The target is a DUF1636 domain-containing protein from Pseudomonadota.

Target sequence: MILYVCTTCTSDGSFVETVRKGLPELDVKAVDCMSGCTRAQTVAFRAPGKVAYLFGDITAADLPNLRTFADLYVTSPDGTFADARVLDDLRTKALARIPA

Starting minibinder sequence: GKYTIYPVSDNILIIRSDDGSREFIVRLKSLQDFSDDLDDDDSDDDDSQVLIFYDPNTGSEAYVVVPPGTSLEEAAKALIKLLEIFS

Modelled complex:
Amino acid sequence: MILYVCTTCTSDGSFVETVRKGLPELDVKAVDCMSGCTRAQTVAFRAPGKVAYLFGDITAADLPNLRTFADLYVTSPDGTFADARVLDDLRTKALARIPA
Amino acid sequence: GKYTIYPVSDNILIIRSDDGSREFIVRLKSLQDFSDDLDDDDSDDDDSQVLIFYDPNTGSEAYVVVPPGTSLEEAAKALIKLLEIFS
Repeated sequence: MILYVCTTCTSDGSFVETVRKGLPELDVKAVDCMSGCTRAQTVAFRAPGKVAYLFGDITAADLPNLRTFADLYVTSPDGTFADARVLDDLRTKALARIPA
Repeated sequence: GKYTIYPVSDNILIIRSDDGSREFIVRLKSLQDFSDDLDDDDSDDDDSQVLIFYDPNTGSEAYVVVPPGTSLEEAAKALIKLLEIFS
């Protein structure tokens, strides 16, 4: 599982370090603009064989929700969830859902 | 995996991978219409559009939210970039 963080959403890409410090257990990669970005700051989750997710309007306040999502995403075989309540705060921030 | 866009109509495109292994039927809807179709909550304060795509070979369905005023072709290019990043 890789958590992608957009570097062009801020002028110096500083949110990448915020995520690395707040979520040190995750494999975080910096990426230039992920296209279709309608709202800074964007992040994306991807794993082989799983649905990928893009979220916008992310701030440091969302880090606990991103951690919860990451834990559930790791255990999901196909990147889908039977219980969407973990996504309630992130659901309004979802910008894309991409097939494996 | 590179993808090529094939226009079908004003509202529908096909996106095919260059090796022919993947094909998506792609259309635009308003975010409000998309929410109504999926039994979602009311989102009347956002004029965003949704690019919906469907893979007829696997039955997979997905979406990308795009800004208001985005053309179908521009939205399809955004989807292709995401497919290449996530492939």

All structures and binding outcomes here are computer predictions, not laboratory measurements.

## Trial 1

The binder's loop residue Asp40 forms a salt bridge with target Arg91, Val64 in strand 5 rests on target Ala96, and Leu82 in the helix meets target Met34. Is Asp40Tyr + Val64Ile + Leu82Phe likely to harm binding?

Yes, it is predicted to, so the starting design remains the running best. Tyr40 trades the salt bridge for packing and a hydrogen bond to Arg91's backbone, while Ile64 stays on Ala96. Phe82 lies against target Leu54 and Ile98, and binder Phe86 loses Ile98, which may reflect crowding.

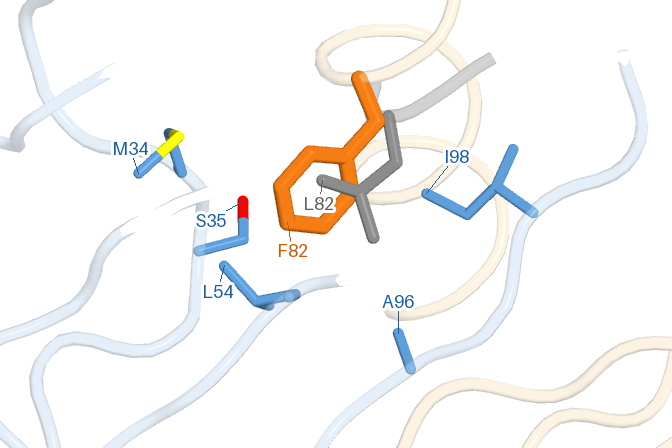
Leu82Phe near target Met34, Leu54 and Ile98, with the old side chain gray, the new one orange and target residues blue. Here and below, any dashes link polar atoms that lie close in one sampled model; the discussion ignores those that don't recur across predictions.

## Trial 2

In binder strand 5, Ala62 touches target Pro99, and Tyr63 covers target Leu95, Ala96 and Arg97, pairing backbones with Arg97. Binder Asp40 reaches target Arg91. Is Asp40His + Ala62Pro + Tyr63Ser favourable or unfavourable for binding?

Unfavourable in the prediction, so it is dropped. The binder can no longer be placed reliably. Proline may distort the pairing strand, and serine removes a broad aromatic surface.

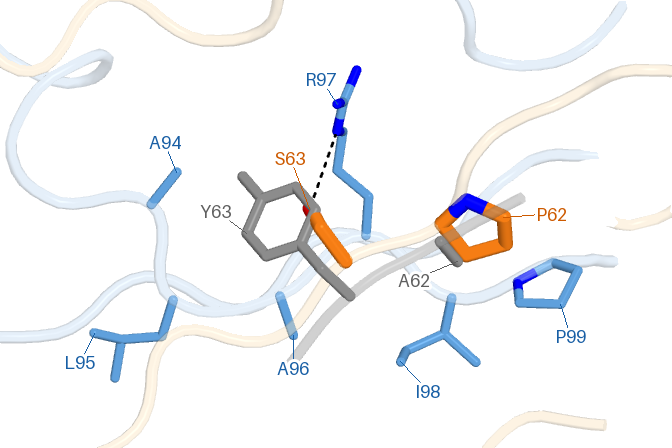
Tyr63Ser + Ala62Pro beside target residues Ala94 to Pro99.

## Trial 3

Binder Phe53 in strand 4 contacts target Ile98 and Pro99, Ala62 meets target Pro99, and Leu82 meets target Met34. Phe86 in the helix nestles among target Ala44, Arg46, Ala52 and Ile98. Is it true that Phe53Trp + Ala62Met + Leu82Trp + Phe86Tyr strengthens binding?

No, predicted binding gets weaker, and the running best stands. No dependable complex emerges. Every replacement is larger, so together they may overfill the interface.

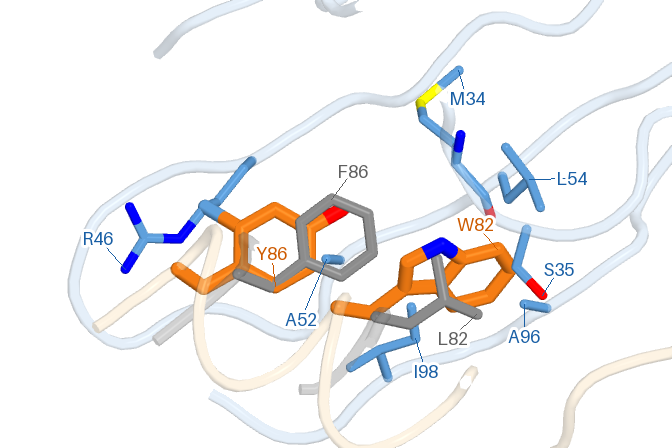
Phe86Tyr + Leu82Trp with target Met34, Arg46, Ala52 and Ile98.

## Trial 4

Binder Phe53 lies on target Ile98 and Pro99. In strand 5, Glu61 has no lasting contact, while Val65 packs and pairs backbones with target Leu95. After Phe53Ile + Glu61Arg + Val65Ile, does binding go down?

No, it is predicted to go up, and this becomes the running best. Ile53 only grazes Pro99, Ile65 holds Leu95 as before, and Arg61's backbone hydrogen-bonds to target Arg97. Binder Phe24 and Ala62 gain target Pro99 and Ile98, respectively. The sheet may sit more snugly, though no single mutation can be credited.

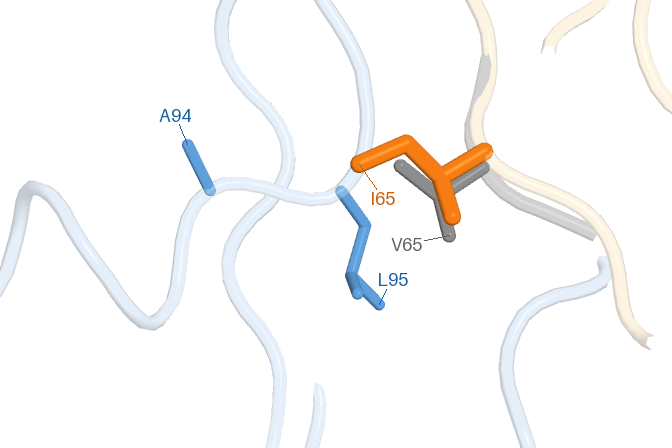
Val65Ile beside target Ala94 and Leu95.

## Trial 5

Binder Tyr63 now rests on target Ala96 and Arg97, pairing backbones with the latter. Would the Tyr63Lys variant be a stronger or a weaker candidate for binding?

Much weaker, by prediction, and it is discarded. Lys63 keeps the backbone bond but loses the packing, and binder Ile65 stops packing against target Leu95. Strand pairing alone seems insufficient: the ring probably supplies a surface that a flexible, charged chain cannot.

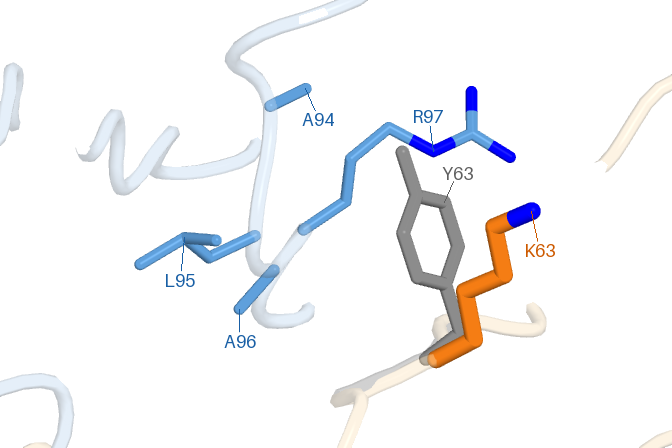
Tyr63Lys against target residues Ala94 to Arg97.

## Trial 6

Binder Arg61 bonds through its backbone to target Arg97. In the helix, Ala78 brushes target Ser35, Lys81 brushes target Cys33 and Ser35, and Leu83 just reaches target Ile98. What happens when the binder carries Arg61Gln + Ala78Thr + Lys81Asn + Leu83Trp?

Binding is expected to deteriorate, so none is kept. Trp83 settles on target Ile98 and Pro99, Thr78 and Asn81 remain marginal, and Gln61 loses the hydrogen bond. The added packing apparently fails to offset the costs of this combination.

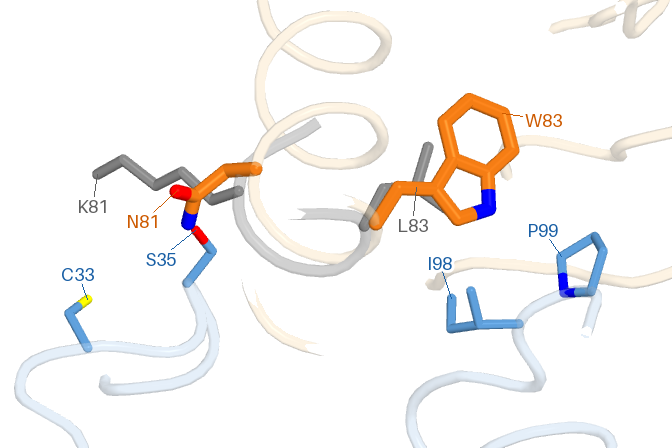
Leu83Trp + Lys81Asn with target Cys33, Ser35, Ile98 and Pro99.

## Trial 7

Binder Tyr63 and Ile65 pack and pair with target Arg97 and Leu95, respectively. Arg22 in strand 3 skims target Pro99 and Ala100, and Leu79 in the helix skims target Ile98. Is Arg22Glu + Tyr63Ile + Ile65Leu + Leu79Phe likely to harm binding?

Yes, the predicted harm is large, and the set is rejected. The binder finds no well-defined position. Losing the ring at 63 is a plausible cause, given Tyr63Lys, but the other mutations may contribute.

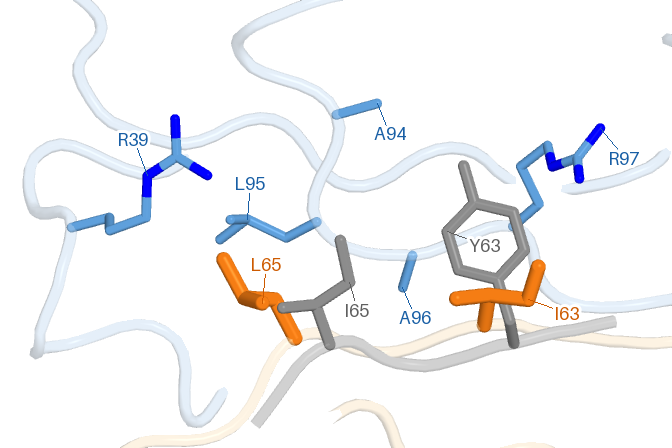
Tyr63Ile + Ile65Leu near target Arg39 and Ala94 to Arg97.

## Trial 8

Binder Arg22 lightly touches the target's tail, and Ala62 sits on target Ile98 and Pro99. Binder Phe86 fills a pocket of target Tyr4, Ala44, Arg46, Ala52 and Ile98. Is Arg22Tyr + Ala62Glu + Phe86Gly favourable or unfavourable?

Strongly unfavourable for modelled binding, so the running best stays. There is no reliable structure to inspect, but glycine would empty the pocket, and glutamate would put a charge against nonpolar residues.

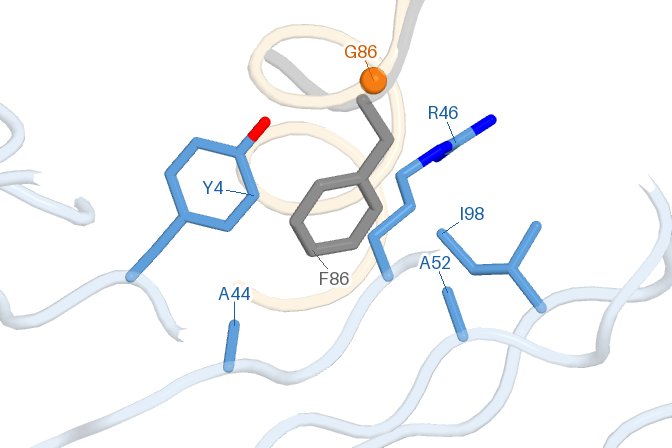
Phe86Gly among target Tyr4, Ala44, Arg46, Ala52 and Ile98.

## Trial 9

Along the binder's helix, Leu79 grazes target Ile98, Leu82 contacts target Met34 and Ile98, and Ile85 contacts target Tyr4 and Met34. Is it true that Leu79Tyr + Leu82Pro + Ile85Val strengthens binding?

No, computed binding gets far weaker, and these mutations are left behind. How the chains meet becomes uncertain. Proline lacks the backbone hydrogen that a helix needs, so it may disrupt this whole face.

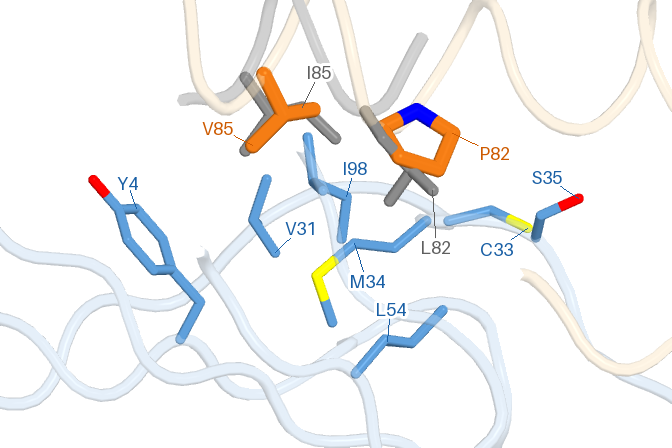
Leu82Pro + Ile85Val with target Tyr4, Met34, Leu54 and Ile98.

## Trial 10

Binder Phe24 in strand 3 lies on target Pro99, Tyr63 covers target Ala96 and Arg97, and Ala78 brushes target Ser35. After Phe24Leu + Tyr63Lys + Ala78Pro, does binding go down?

Yes, it is predicted to fall, and the running best is unchanged. The binder shifts on the target. Leu24 keeps Pro99, but Lys63 loses the ring's packing, and binder Ile65 neither pairs nor packs with target Leu95. This again suggests that lysine supports the strand poorly, although here it is not acting alone.

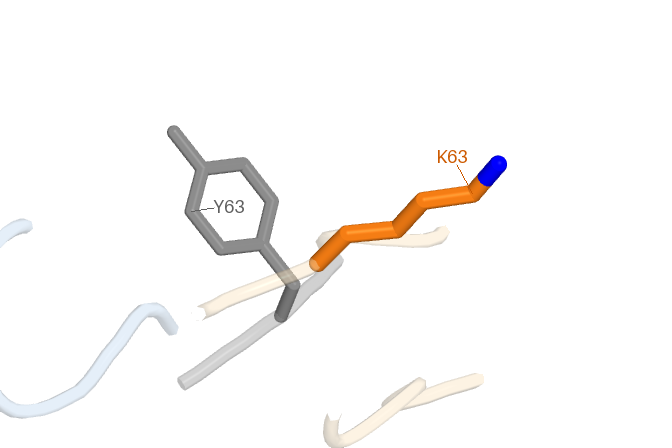
Tyr63Lys, with the old binder laid onto the new pose.

## Trial 11

Binder Tyr63 lies over target Ala96 and Arg97, and Leu79 just reaches target Ile98. The binder's Asp37, in a loop, and Glu73, in the helix, make no consistent contact. Would Asp37Pro + Tyr63Trp + Glu73Arg + Leu79Phe be a stronger or a weaker candidate?

Stronger, by prediction, and it becomes the running best. Trp63 spans target Ala94 to Arg97 with the backbone bond intact, and Phe79 presses on target Ile98 and Pro99. Binder Asp45 gains a salt bridge to target Arg39. Since Pro37 and Arg73 remain unengaged, the larger rings are the likeliest explanation, though neither is tested alone.

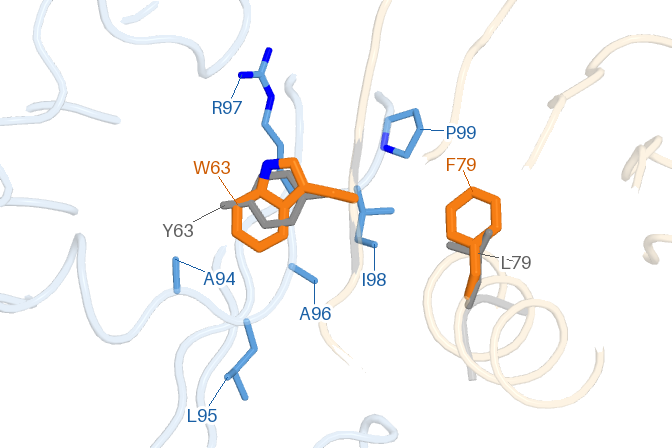
Tyr63Trp + Leu79Phe along target residues Ala94 to Pro99.

## Trial 12

Asp45, in a binder loop, now has that salt bridge with target Arg39. What happens when the binder carries Asp45Glu?

Predicted binding stays level, and Asp45 is retained. Glu45 has no stable partner on the target, so the bridge probably contributes little, as is common for exposed charge pairs.

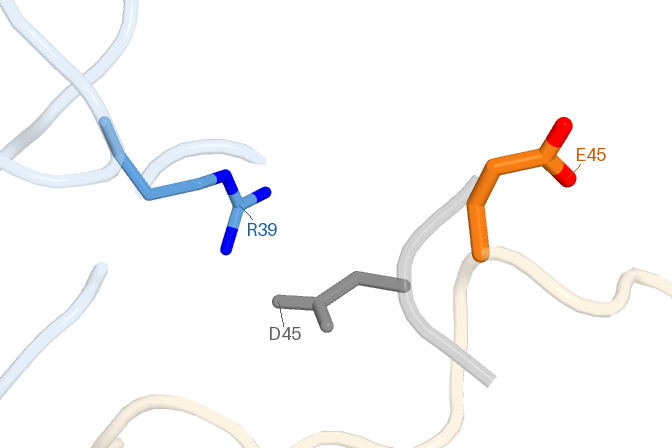
Asp45Glu and target Arg39.

## Trial 13

Ala78 in the binder's helix makes only glancing contact with target Ser35. Is Ala78Arg likely to harm binding?

No, it is predicted to be neutral, and Ala78 stays. Arg78 leans on Ser35 and hydrogen-bonds to its backbone, while the bridge from binder Asp45 to target Arg39 disappears. The new contacts may merely repay the cost of immobilising a long side chain.

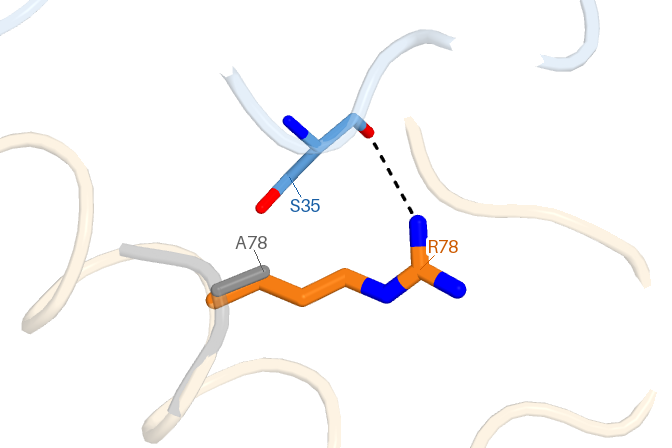
Ala78Arg beside target Ser35.

## Trial 14

Ala62 in binder strand 5 sits against target Ile98 and Pro99. Is Ala62Gly favourable or unfavourable for binding?

Favourable in the prediction, so Gly62 joins the running best. It only skims target Arg97 and Pro99, but binder Ile53 now rests on Pro99, and the backbones of binder Arg61 and Ala78 bond to target Arg97 and Ser35, respectively. Binder Asp45 loses its bridge, and Phe86 a contact with target Met34. Removing the methyl group may let neighbouring residues settle closer.

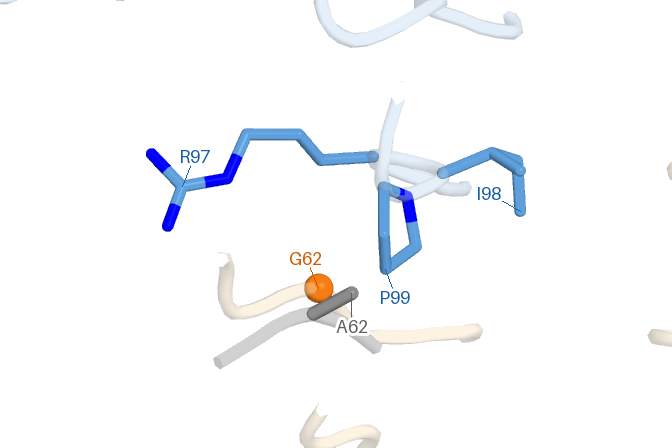
Ala62Gly with target Arg97, Ile98 and Pro99.

## Trial 15

Binder Phe86 sits among target Tyr4, Ala44, Arg46, Ala52 and Ile98, its backbone bonded to Arg46. Is it true that Phe86Met strengthens binding?

No, computed binding is essentially unchanged, and Phe86 remains. Met86 keeps Tyr4, Arg46, Ala52 and the hydrogen bond, but misses Ala44 and Ile98. Binder Ile85 swaps target Tyr4 for Val31, and binder Ala78 loses its bond to target Ser35. A flexible hydrophobic chain seems an adequate substitute here.

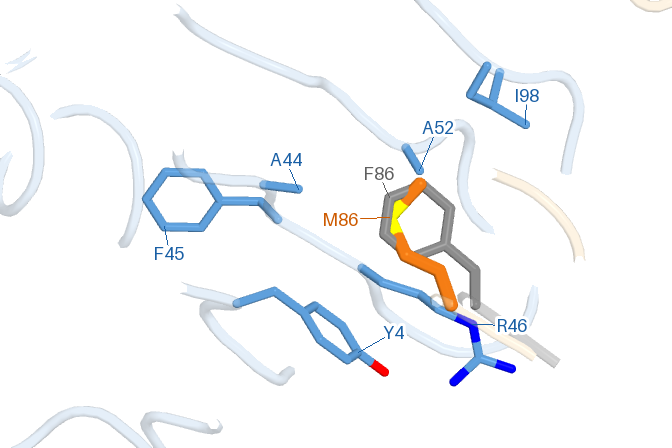
Phe86Met among target Tyr4, Ala44, Arg46, Ala52 and Ile98.

## Trial 16

Binder Phe86 still occupies that pocket, reaching from target Tyr4 to Ile98. After Phe86Trp, does binding go down?

Yes, it is expected to drop, and phenylalanine is kept. Trp86 preserves all the old contacts and adds target Met34, so the contacts do not explain the loss. Binder Ile85 moves from Tyr4 to target Val31, but that also happens with the neutral Met86. Tryptophan may simply fit too tightly.

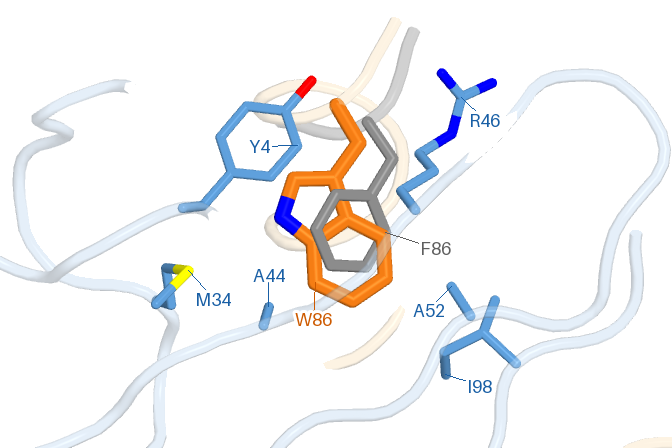
Phe86Trp among target Tyr4, Met34, Arg46, Ala52 and Ile98.

## Trial 17

Binder Gly62 skims target Arg97 and Pro99, and Trp63 covers target Ala94 to Arg97. In the helix, Ile85 meets target Tyr4 and Met34, and Phe86 fills its pocket. Would Gly62Met + Trp63Gln + Ile85Val + Phe86Met be a stronger or a weaker candidate?

Far weaker, as modelled, and it is set aside. No trustworthy arrangement of the complex appears. Met86 is tolerated alone, so suspicion falls mainly on bulk at 62 and the missing ring at 63, though Val85 may also matter.

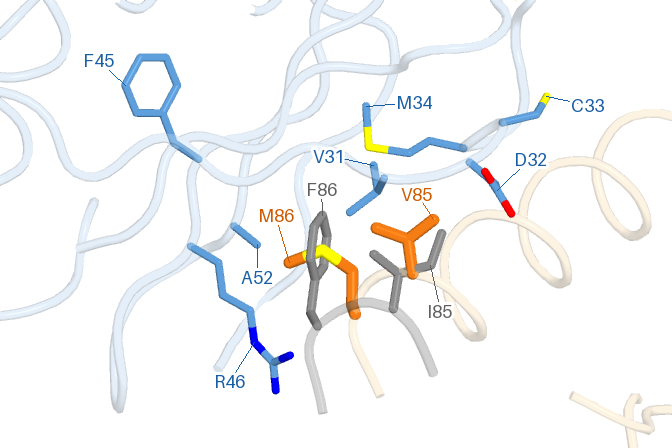
Phe86Met + Ile85Val near target Val31, Met34, Arg46 and Ala52.

## Trial 18

Binder Arg22 hydrogen-bonds to the backbone of target Ala100, and Asp55 in strand 4 grazes target Pro99. Binder Leu82 contacts target Met34, Leu54 and Ile98, with Ile85 on target Tyr4 and Met34. What happens with Arg22Leu + Asp55Glu + Leu82Thr + Ile85Leu?

Predicted binding deteriorates sharply, and the running best holds. Leu22 loses the bond, Glu55 stays peripheral, Thr82 merely brushes target Ser35, and Leu85 keeps only Met34. The helix's lost hydrophobic packing is probably a major cause.

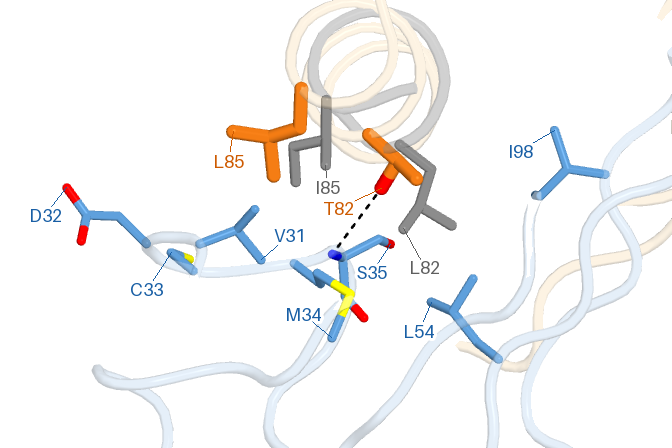
Leu82Thr + Ile85Leu with target Met34, Ser35, Leu54 and Ile98.

## Trial 19

In the running best, the binder's loop residue Asp40 no longer has a lasting target contact. Is Asp40Glu likely to harm binding?

No, the prediction is neutral, and Asp40 stays. Glu40 is equally unengaged, so lengthening the side chain while keeping its charge probably changes little.

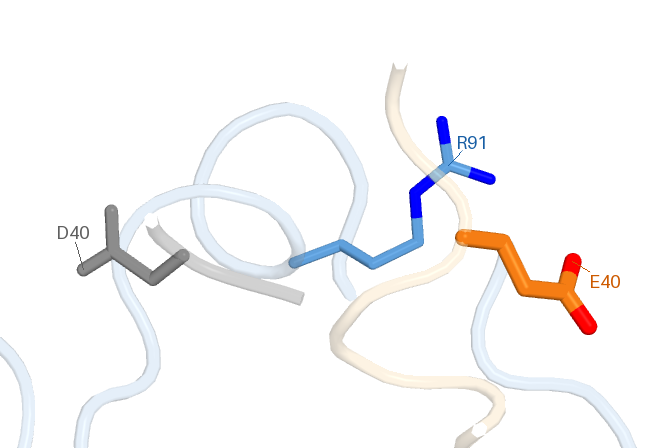
Asp40Glu and target Arg91, with the old binder laid onto the new pose.

## The best design

The overall best comes from trial 14 and is predicted to bind far better than the start. It carries Asp37Pro + Phe53Ile + Glu61Arg + Ala62Gly + Tyr63Trp + Val65Ile + Glu73Arg + Leu79Phe.

Final sequence: GKYTIYPVSDNILIIRSDDGSREFIVRLKSLQDFSDPLDDDDSDDDDSQVLIIYDPNTGSRGWVIVPPGTSLREAAKAFIKLLEIFS

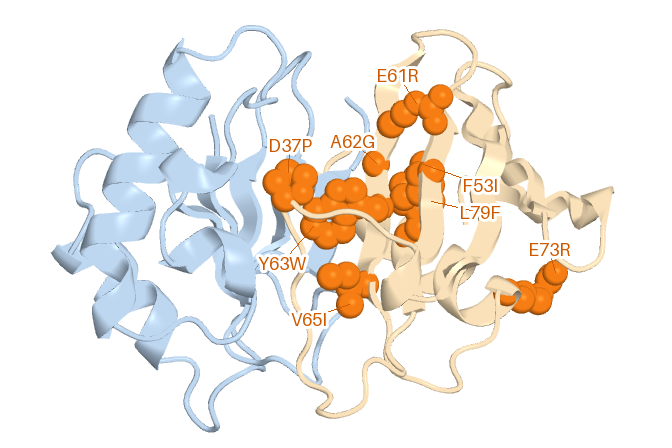
The whole final complex, with the target pale blue, the binder pale orange and side chains that differ from the start as orange spheres.

## What does this target want from a binder?

The predictions favour a strand that pairs with the target's tail, binder positions 63 and 65 bonding to the backbones of target Arg97 and Leu95. They prefer a broad aromatic at 63 and glycine at 62, with hydrophobic binder residues at 24 and 53 meeting target Pro99.

They also favour a hydrophobic helix face: Phe79 on target Ile98, Leu82 among target Met34, Leu54 and Ile98, and Ile85 on target Tyr4 and Met34. Binder position 86 takes phenylalanine or methionine in the pocket beside target Arg46.

The clearest things to avoid are lysine at 63 and tryptophan at 86, each predicted to weaken binding alone. Larger residues at 62, replacements for Leu82, and prolines in the pairing strand or helix also fare poorly, though only tested in combinations. Lengthening the acidic loop residues at 40 and 45, or adding a polar contact at 78, makes little predicted difference.